# Design review: a helical minibinder against the bromoperoxidase BpoC

The target is the non-heme bromoperoxidase BpoC, an enzyme of the alpha/beta-hydrolase fold. The binder is a 70-residue, three-helix minibinder.

Target sequence: MEITLKTGVTLSYDIFGDPDGRPVLLVPGQHQASLFTQMQVPYLTKRGHRVITFDHRGVPPSQETPPPYTMEGLAEDVAALIEQLDVGPCAIVGYSLGATIILELAVERPELLTRAVLVGVPWKPSALHRAIREDALERLRAGVVMPPVMEGIYRAMYLFGPRALNRDAFIGPYLEGLRGLAESGGHGALGHAEASASYDPDPERIAGITVPCLVVGMEHDIMSPYPLARELAKLIPECTYREIKNSGHAALLEKPTEVNMLLDEFLGGPAH

Starting binder, the first template: MTPIERWLLRARALQLFEEEGLTAEEIRRILRDYLRKRYKRKGESADALEAALADMDEFVDEVEEYLRSE

The two are predicted to dock like this:
């Protein structure tokens, strides 16, 4: 399905599950919504949720718009989506970039949200995360193309935990696909990288969040280290922290059942 | 089927075998339903869908065999 937002972009979205179920909006990271569709959507719909997914601006089949993007602009897209689908106030779940978008949304438009789940939220960059982002921006702006296998192995080293990296059934198909990859994704890679790199939220704004939150950190997450996730959870007034052991940044794929159980437990409360 | 899509579906099959205890036949039904809907929505050809379904049948067998040997 498609919707033209009042923000001026046309997004592709899908709705799953019981039309009378409690609405849950899933906000992806720098990837297509298909990550959720494989692991989270089937579980949540089986639990009676009405699940909404979409692809961000710059991610086909959503409209490709030229950069720059900002976290504020991406949050305005999500706000417009909630309003124009008439699904608010709703529960919302974000992964990585999507979790950071939700953090901004919870500051600016708390009335649209009943509860928020922030999985692997990169709200405050470590020195390593900053270097990875700066390198990505420089390469994207210069049009530098790395060999796909080199790029894929490099990304795997910071996306996945040691257990997943050492399991051939998990990592082997990913590595096999690297040589066959054509350019994947739309024009949004630079825009999303810009939004991530420029986001530096004022702790005072975060401390004012009134939306009940769940922050999910992962033990081996290099991109969003769990001590920083704990710090965020302490800053948000009504917040639960949960930590997934033996997982890297990609917990949605590495530990899908554990993630899904945390989502259902937190979202299974009264509609509000 | 793209290499990323194949990887995600294989990861789904692995999860369904190990964590939900589903049979290969149950997993094929789930993944066939997904692929049919996705390929119809994207306007893909019938030949493209048939190739994706055959590839899916193959990797479900591969995952089952891996788990049997693990």
């Amino acid at each position: 399905m498609e919707i033209t937002l009042k923000t001026g972009v046309t997004l592709s979205y899908d709705i799953f599950g019981d039309p009378d179920g409690r609405p849950v909006l899933l906000v992806p990271g720098q990837h297509q919504a298909s990550l959720f569709t494989q692991m989270q959507v089937p579980y949540l719909t089986k639990r009676g949720h009405r699940v909404i997914t979409f692809d961000h601006r710059g991610v086909p089949p959503s409209q490709e718009t030229p950069p720059p993007y900002t976290m504020e602009g991406l949050a305005e897209d999500v706000a417009a989506l909630i309003e124009q689908l008439d699904v608010g106030p709703c529960a919302i779940v974000g992964y990585s970039l999507g979790a950071t978008i939700i953090l901004e949304l919870a500051v600016e438009r708390p009335e649209l949200l009943t509860r928020a789940v922030l999985v692997g939220v990169p709200w405050k960059p470590s020195a390593l995360h900053r270097a990875i982002r700066e390198d990505a921006l420089e390469r994207l702006r210069a049009g530098v193309v790395m060999p796909p296998v080199m790029e894929g192995i490099y990304r795997a080293m910071y996306l996945f935990g040691p257990r997943a990296l050492n399991r051939d059934a998990f990592i082997g198909p990913y590595l096999e696909g690297l040589r066959g990859l054509a350019e994947s994704g739309g024009h949004g890679a630079l825009g999303h990288a810009e939004a991530s790199a420029s986001y530096d939220p004022d702790p005072e704004r975060i401390a004012g969040i009134t939306v009940p939150c769940l922050v999910v950190g992962m033990e081996h997450d290099i991109m969003s280290p769990y001590p920083l996730a704990r710090e965020l959870a302490k800053l948000i007034p009504e917040c639960t922290y949960r930590e997934i052991k033996n997982s890297g940044h990609a917990a949605l794929l590495e530990k899908p059942t554990e993630v899904n159980m945390l989502l259902d437990e937190f979202l299974g409360g009264p509609a509000h | 089927m793209t290499p990323i899509e194949r990887w995600l579906l294989r990861a789904r099959a692995l999860q369904l075998f190990e964590e939900e205890g589903l049979t290969a036949e149950e997993i094929r039904r789930i993944l066939r339903d997904y692929l049919r809907k996705r390929y119809k929505r994207k306007g893909e050809s019938a030949d493209a869908l048939e190739a994706a379904l055959a590839d899916m049948d193959e990797f479900v067998d591969e995952v089952e065999e891996y788990l049997r040997s693990e």

All the structures here are computational models, and every change in binding is a prediction, not a measurement. Whether any of these proteins binds in reality is unknown.

## The site

The modelled site combined a greasy surface with a few charges. Target residues Leu35, Phe160, Pro173, Tyr174, Leu181, Leu253 and Pro256 supplied most of the apolar area. Gln38 and Thr257 offered hydrogen bonds, while Asp14, Arg167 and Glu176 carried charge.

The binder's first helix did most of the work. Its Trp7 sat among Phe160, Pro173, Tyr174 and Leu253, and its Leu8 lay against Leu35 and Leu253. Binder Arg12 hydrogen-bonded to the backbone of target Gln38, and Glu18 formed a salt bridge with Arg167. From the second helix, Arg41 paired with Asp14. The third helix added Tyr66 against Ala169, and Glu70, just beyond it, paired with Arg167.

Each candidate below was the current template plus one substitution. A candidate predicted to bind better became the next template.

## L14M

Leu14, on the binder's first helix, packed on target residues Arg167 and Ala169. The substitution exchanged it for methionine, another apolar side chain of similar size.

With L14M in place, the binder was predicted to bind the target about the same, so the template stayed as it was. Met14 kept both contacts and added Phe170. The likely reason for the small effect is that one flexible apolar side chain replaced another.

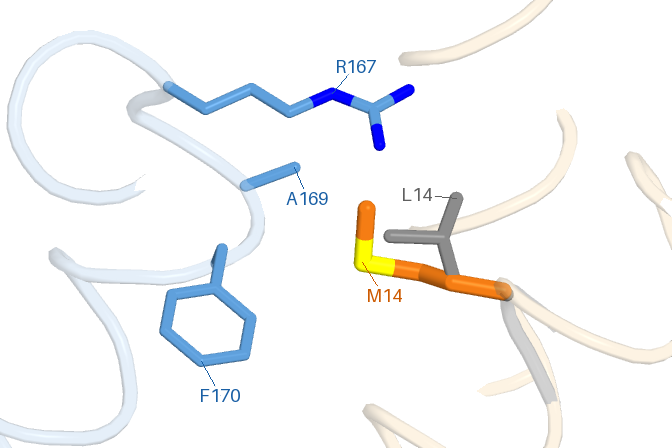
Close-up of L14M, with the old side chain in gray, the new one in orange and target residues Arg167, Ala169 and Phe170 in blue. Only one of the repeated predictions is pictured each time, with dashes for its possible hydrogen bonds; only those that persist from model to model count as bonds in the text.

## S69A

Ser69 sat near the end of the third helix and made no steady contact with the target. The substitution removed its hydroxyl group.

Binding was evaluated for S69A, which was predicted to help, and it was carried into the template. Ala69 touched nothing on the target either. Elsewhere, Ile4 gained Ser184, Trp7 gained Leu181 and Arg10 gained a salt bridge with Glu176, while Pro3 lost Gly177 and Leu8 lost Leu253. No direct contact explains the gain; alanine's stronger preference for helix may have contributed.

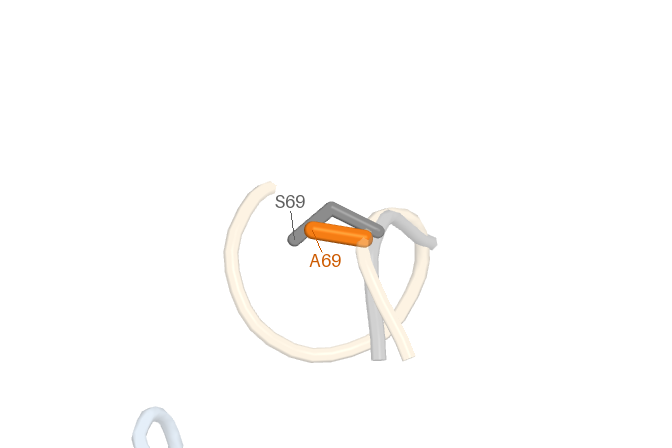
Close-up of S69A, with the old binder laid onto the new pose and no target residue close enough to be drawn.

## L14D

Position 14 came up again, this time with a charged residue. In the new template, Leu14 packed on Ala169 and Phe170.

In a word, the prediction for L14D was worse, and by a large margin. The template kept Leu14. The model no longer placed the binder reliably, so there were no new contacts to read. A likely cause is the cost of putting a negative charge where an apolar side chain had packed.

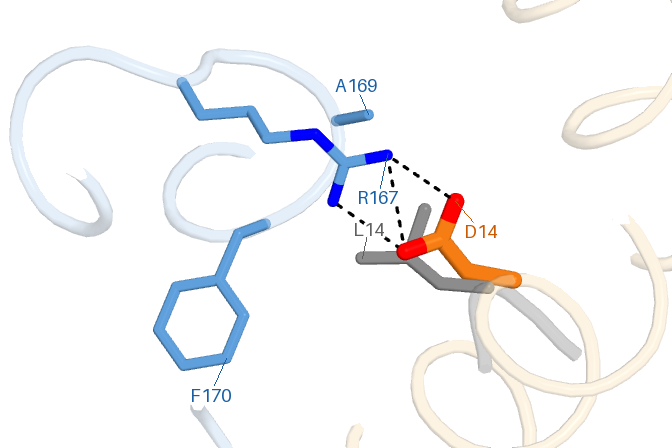
Close-up of L14D, with target residues Arg167, Ala169 and Phe170.

## L67F

Leu67, on the third helix, packed on target Ala169. Phenylalanine kept the position apolar but made it bulkier and aromatic.

L67F was predicted to disfavor complex formation strongly, and it was not kept. Phe67 had no steady contact with the target. Ile4 lost Ser184, Trp7 lost Leu181 and Tyr66 lost Gly172, against one gain, Arg12 packing on Gln38. The larger ring probably did not fit the space that leucine had filled.

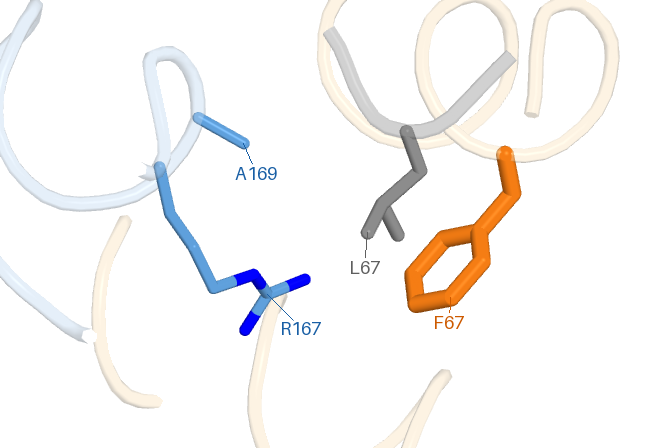
Close-up of L67F, with target residues Arg167 and Ala169.

## L8Q

Leu8, on the first helix, packed on Ser34, Leu35 and Gln38 of the target. Glutamine put a polar amide in its place.

L8Q against the template: weaker, by prediction, and the template was unchanged. Gln8 formed a hydrogen bond to Ser34 and still touched Leu35, but its packing on Gln38 was gone. Ile4 and Trp7 also lost their contacts with Ser184 and Leu181. One new hydrogen bond probably did not repay the lost apolar packing.

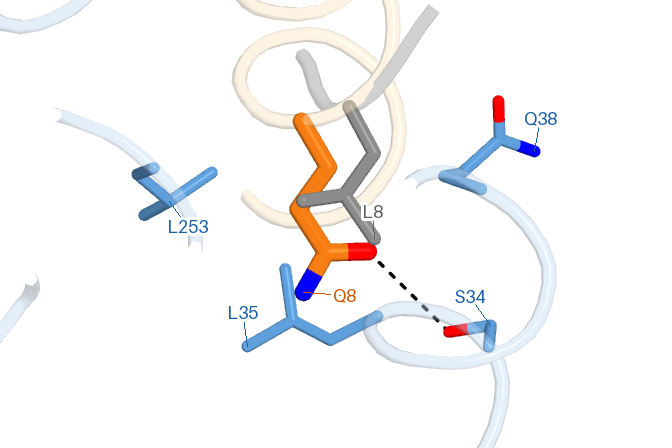
Close-up of L8Q, with target residues Ser34, Leu35, Gln38 and Leu253.

## E19K

Glu19, further along the first helix, hydrogen-bonded to target Thr257. Lysine reversed its charge.

The reading on E19K was a probable loss in affinity, and the predicted loss was large. Glu19 stayed in the template. Lys19 made only marginal contact with Thr257, and the hydrogen bond disappeared. Leu8 picked up Leu253 but lost Ser34 and Gln38, and Ile4 lost Ser184. The missing hydrogen bond is a plausible part of the cause, though the shifts elsewhere prevent a clean assignment.

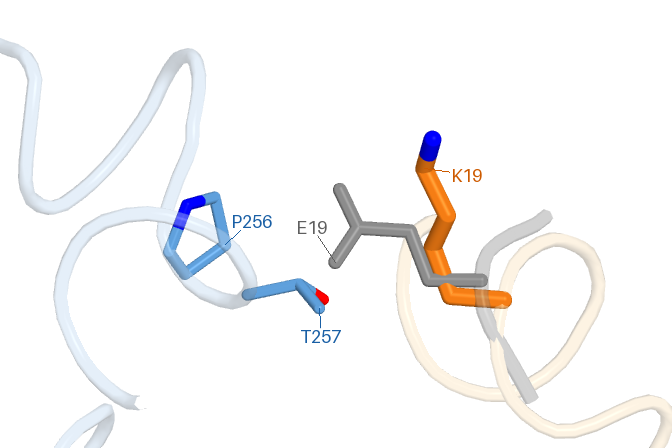
Close-up of E19K, with target residues Pro256 and Thr257.

## R12I

Arg12 hydrogen-bonded to the backbone of target Gln38 and packed on Pro42. Isoleucine offered apolar bulk without charge or hydrogen-bonding ability.

With R12I in place, the binder was predicted to bind the target far worse, and the substitution was dropped. The modelled complex lost its well-defined arrangement, leaving no contacts to compare. Isoleucine's side chain cannot replace the hydrogen bond to Gln38, which probably mattered here.

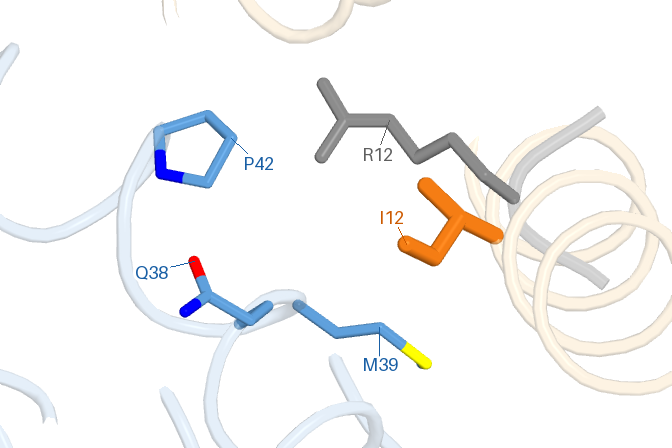
Close-up of R12I, with target residues Gln38, Met39 and Pro42.

## L67K

Here lysine replaced Leu67, whose contact was still Ala169. The new side chain was long and positively charged.

Binding was evaluated for L67K, which was predicted to hurt it, and the template did not change. Lys67 made no steady contact. Arg10 lost its salt bridge with Glu176 and Ile4 lost Ser184, while Leu8 gained Leu253. Binder Glu62 also moved away from the like charge of Glu176, but that did not rescue the candidate. The simplest inference is that a charged chain could not replace leucine's packing on Ala169.

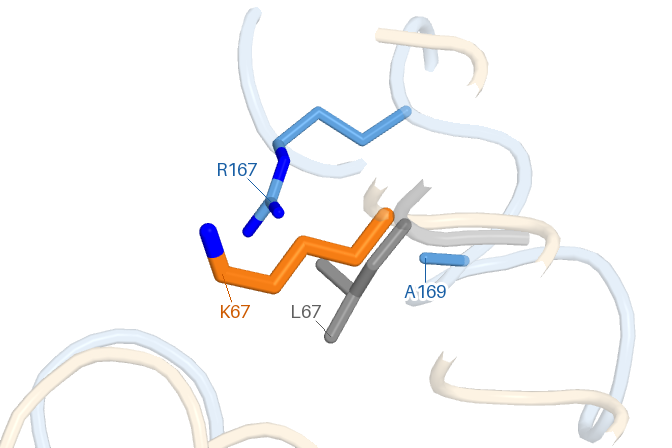
Close-up of L67K, with target residues Arg167 and Ala169.

## Q15Y

Gln15, on the first helix, packed on target Pro256 and hydrogen-bonded to Thr257. Tyrosine brought a large aromatic ring in exchange for the amide.

In a word, the prediction for Q15Y was better, and tyrosine entered the template. Tyr15 packed on Met39 and Pro256, giving up the bond to Thr257. Nearby, Arg12 gained a hydrogen bond to the Gln38 side chain and packed on that residue. Leu8 exchanged Gln38 for Leu253, and Leu67 lost Ala169. The broad ring probably suited the apolar surface of Met39 and Pro256 better than glutamine did.

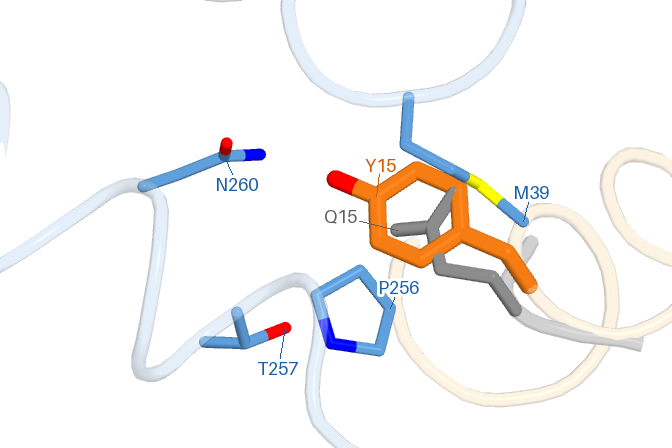
Close-up of Q15Y, with target residues Met39, Pro256, Thr257 and Asn260.

## R12K

Arg12 now hydrogen-bonded to both the backbone and the side chain of Gln38, and packed on it as well. Lysine preserved the positive charge but not arginine's broad head group.

R12K was predicted to disfavor complex formation, and arginine was retained. Lys12 packed on Gln38 and Met39, yet neither hydrogen bond survived. Charge alone was apparently not enough; the bonds to Gln38 seem to have counted.

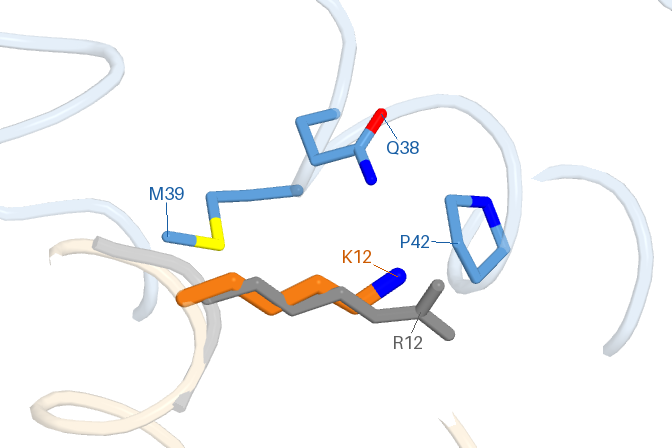
Close-up of R12K, with target residues Gln38, Met39 and Pro42.

## Y15I

The recently installed Tyr15 packed on Met39 and Pro256. Isoleucine kept the position apolar but was smaller and had no ring.

Y15I against the template: weaker, by prediction, so Tyr15 stayed. Ile15 reached Pro256 but not Met39. Leu8 lost Leu253, and Arg12 lost its hydrogen bond to the Gln38 backbone. The smaller side chain probably covered too little of this surface.

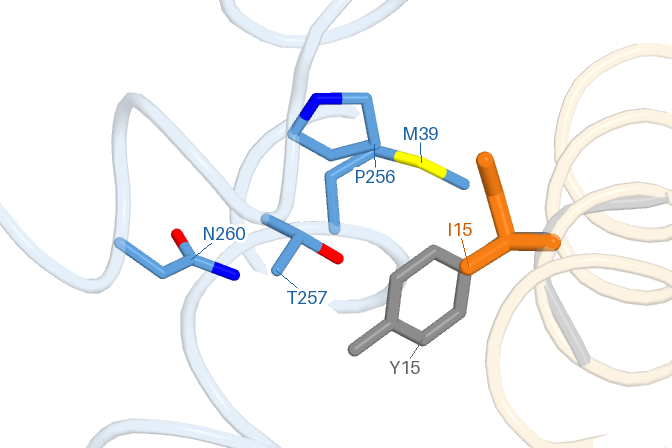
Close-up of Y15I, with target residues Met39, Pro256, Thr257 and Asn260.

## L9Y

Leu9, on the first helix, packed on target Gln38. Tyrosine added size, a ring and a hydroxyl group.

The reading on L9Y was a probable loss in affinity, again a large one, and the template was untouched. Tyr9 still packed on Gln38, so its own contact does not explain the result. The losses lay elsewhere: Trp7 from Leu181, Arg10 from its salt bridge with Glu176, and Tyr34 from its hydrogen bond to Gln38. The extra bulk may have disturbed how the binder sat.

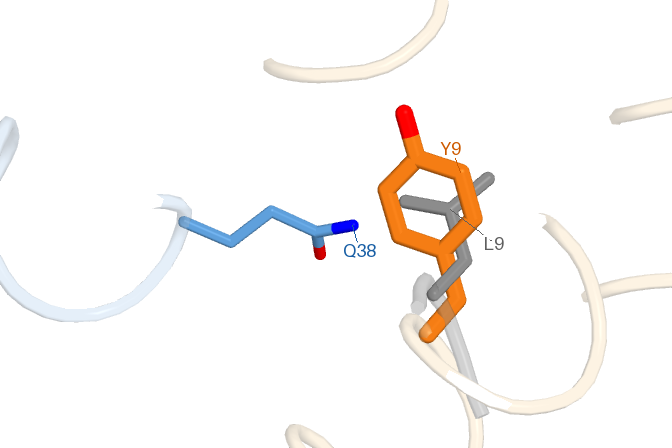
Close-up of L9Y, with target residue Gln38.

## R12E

Arg12 still held Gln38 through two hydrogen bonds and packing. Glutamate replaced its positive charge with a negative one.

With R12E in place, the binder was predicted to bind the target far worse, and Arg12 remained. The model gave no dependable placement, so no new contacts can be described. Glutamate, shorter and oppositely charged, probably could not reproduce arginine's interactions with Gln38.

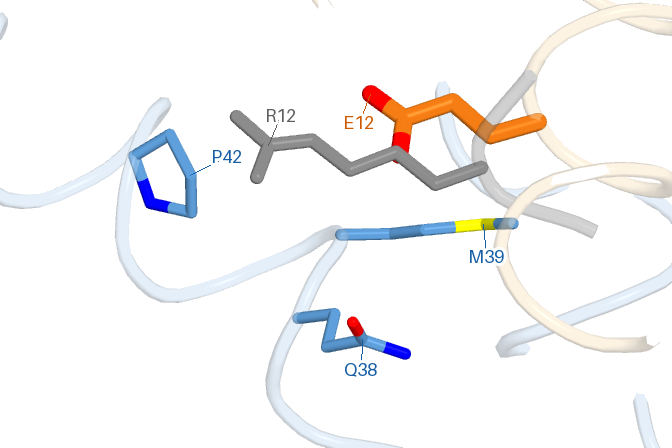
Close-up of R12E, with target residues Gln38, Met39 and Pro42.

## L8M

Leu8 packed on Ser34, Leu35 and Leu253 in the current template. Methionine was a modest change, still apolar but unbranched and more flexible.

Binding was evaluated for L8M, which was predicted to hurt it, and leucine was kept. Met8 held Leu35 and Leu253 and exchanged Ser34 for Gln38. Contacts so similar do not clearly account for the loss; methionine's greater flexibility is one possible factor.

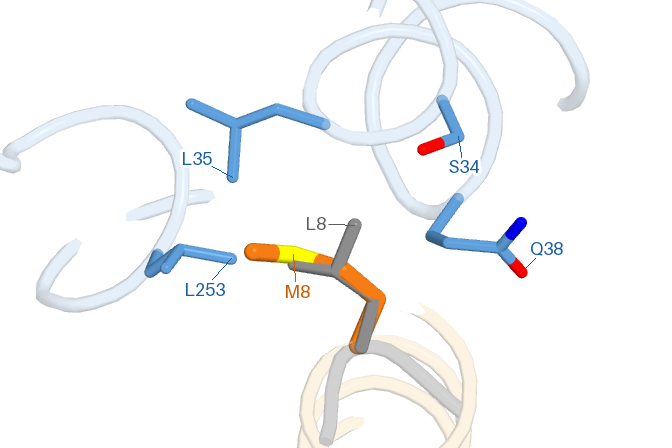
Close-up of L8M, with target residues Ser34, Leu35, Gln38 and Leu253.

## Y66R

Tyr66, on the third helix, packed on Asp168 and Ala169 and hydrogen-bonded to Glu176. Arginine exchanged the ring for a long, positively charged side chain.

In a word, the prediction for Y66R was better, and it joined the template. Arg66 formed a salt bridge with Glu176, hydrogen-bonded to the backbone of Asp168, and packed on Ala169 and Gly172. Placing a positive charge beside the acidic Glu176 probably helped.

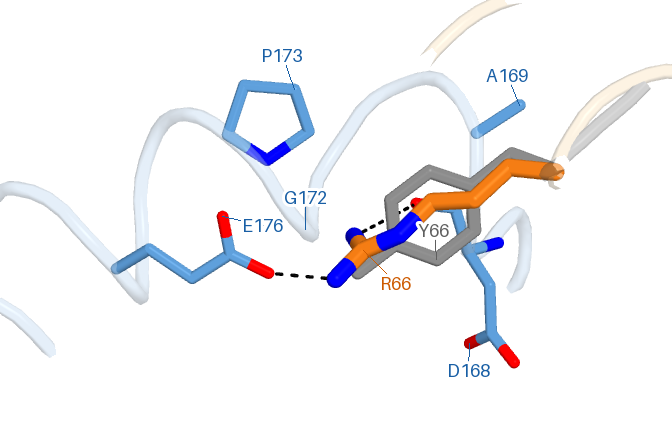
Close-up of Y66R, with target residues Asp168, Ala169, Gly172, Pro173 and Glu176.

## The final design

The best design overall was the last template, S69A + Q15Y + Y66R. It was predicted to bind far better than the starting binder, and its modelled interface was confident.

Final binder: MTPIERWLLRARALYLFEEEGLTAEEIRRILRDYLRKRYKRKGESADALEAALADMDEFVDEVEERLRAE

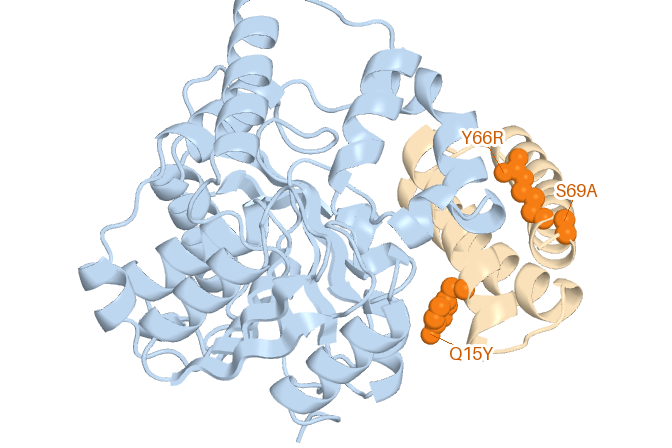
The whole final complex, with the target in pale blue, the binder in pale orange and the side chains that differ from the start as orange spheres.

## What this target wants from a binder

The predictions favor a first helix that is apolar where it meets the greasy surface. Position 8 favored leucine over both glutamine and methionine. Position 14 tolerated leucine or methionine but not aspartate. At position 9, leucine was favored over tyrosine, so added bulk there looks risky. Trp7 had broad apolar contacts throughout, but no substitution tested it.

Position 12 favored arginine over isoleucine, lysine and glutamate. The common thread is its hydrogen bonding to Gln38, which positive charge alone did not replace. Position 15 favored tyrosine over glutamine and isoleucine, consistent with a wide aromatic surface against Met39 and Pro256. At position 19, glutamate was favored over lysine, though its bond to Thr257 was absent from the final interface.

On the third helix, position 66 favored arginine over tyrosine beside Glu176. Position 67 favored leucine, with both a larger ring and a charged chain predicted to be worse. Alanine at position 69 helped without touching the target, so its benefit remains unexplained by contacts.

The salt bridges from Arg41 to Asp14, and from Glu18 and Glu70 to Arg167, persisted in the final model. They are reasonable to keep, but their value was never tested. Glu62 still sat near Glu176, a pairing of like charges that remains an open question.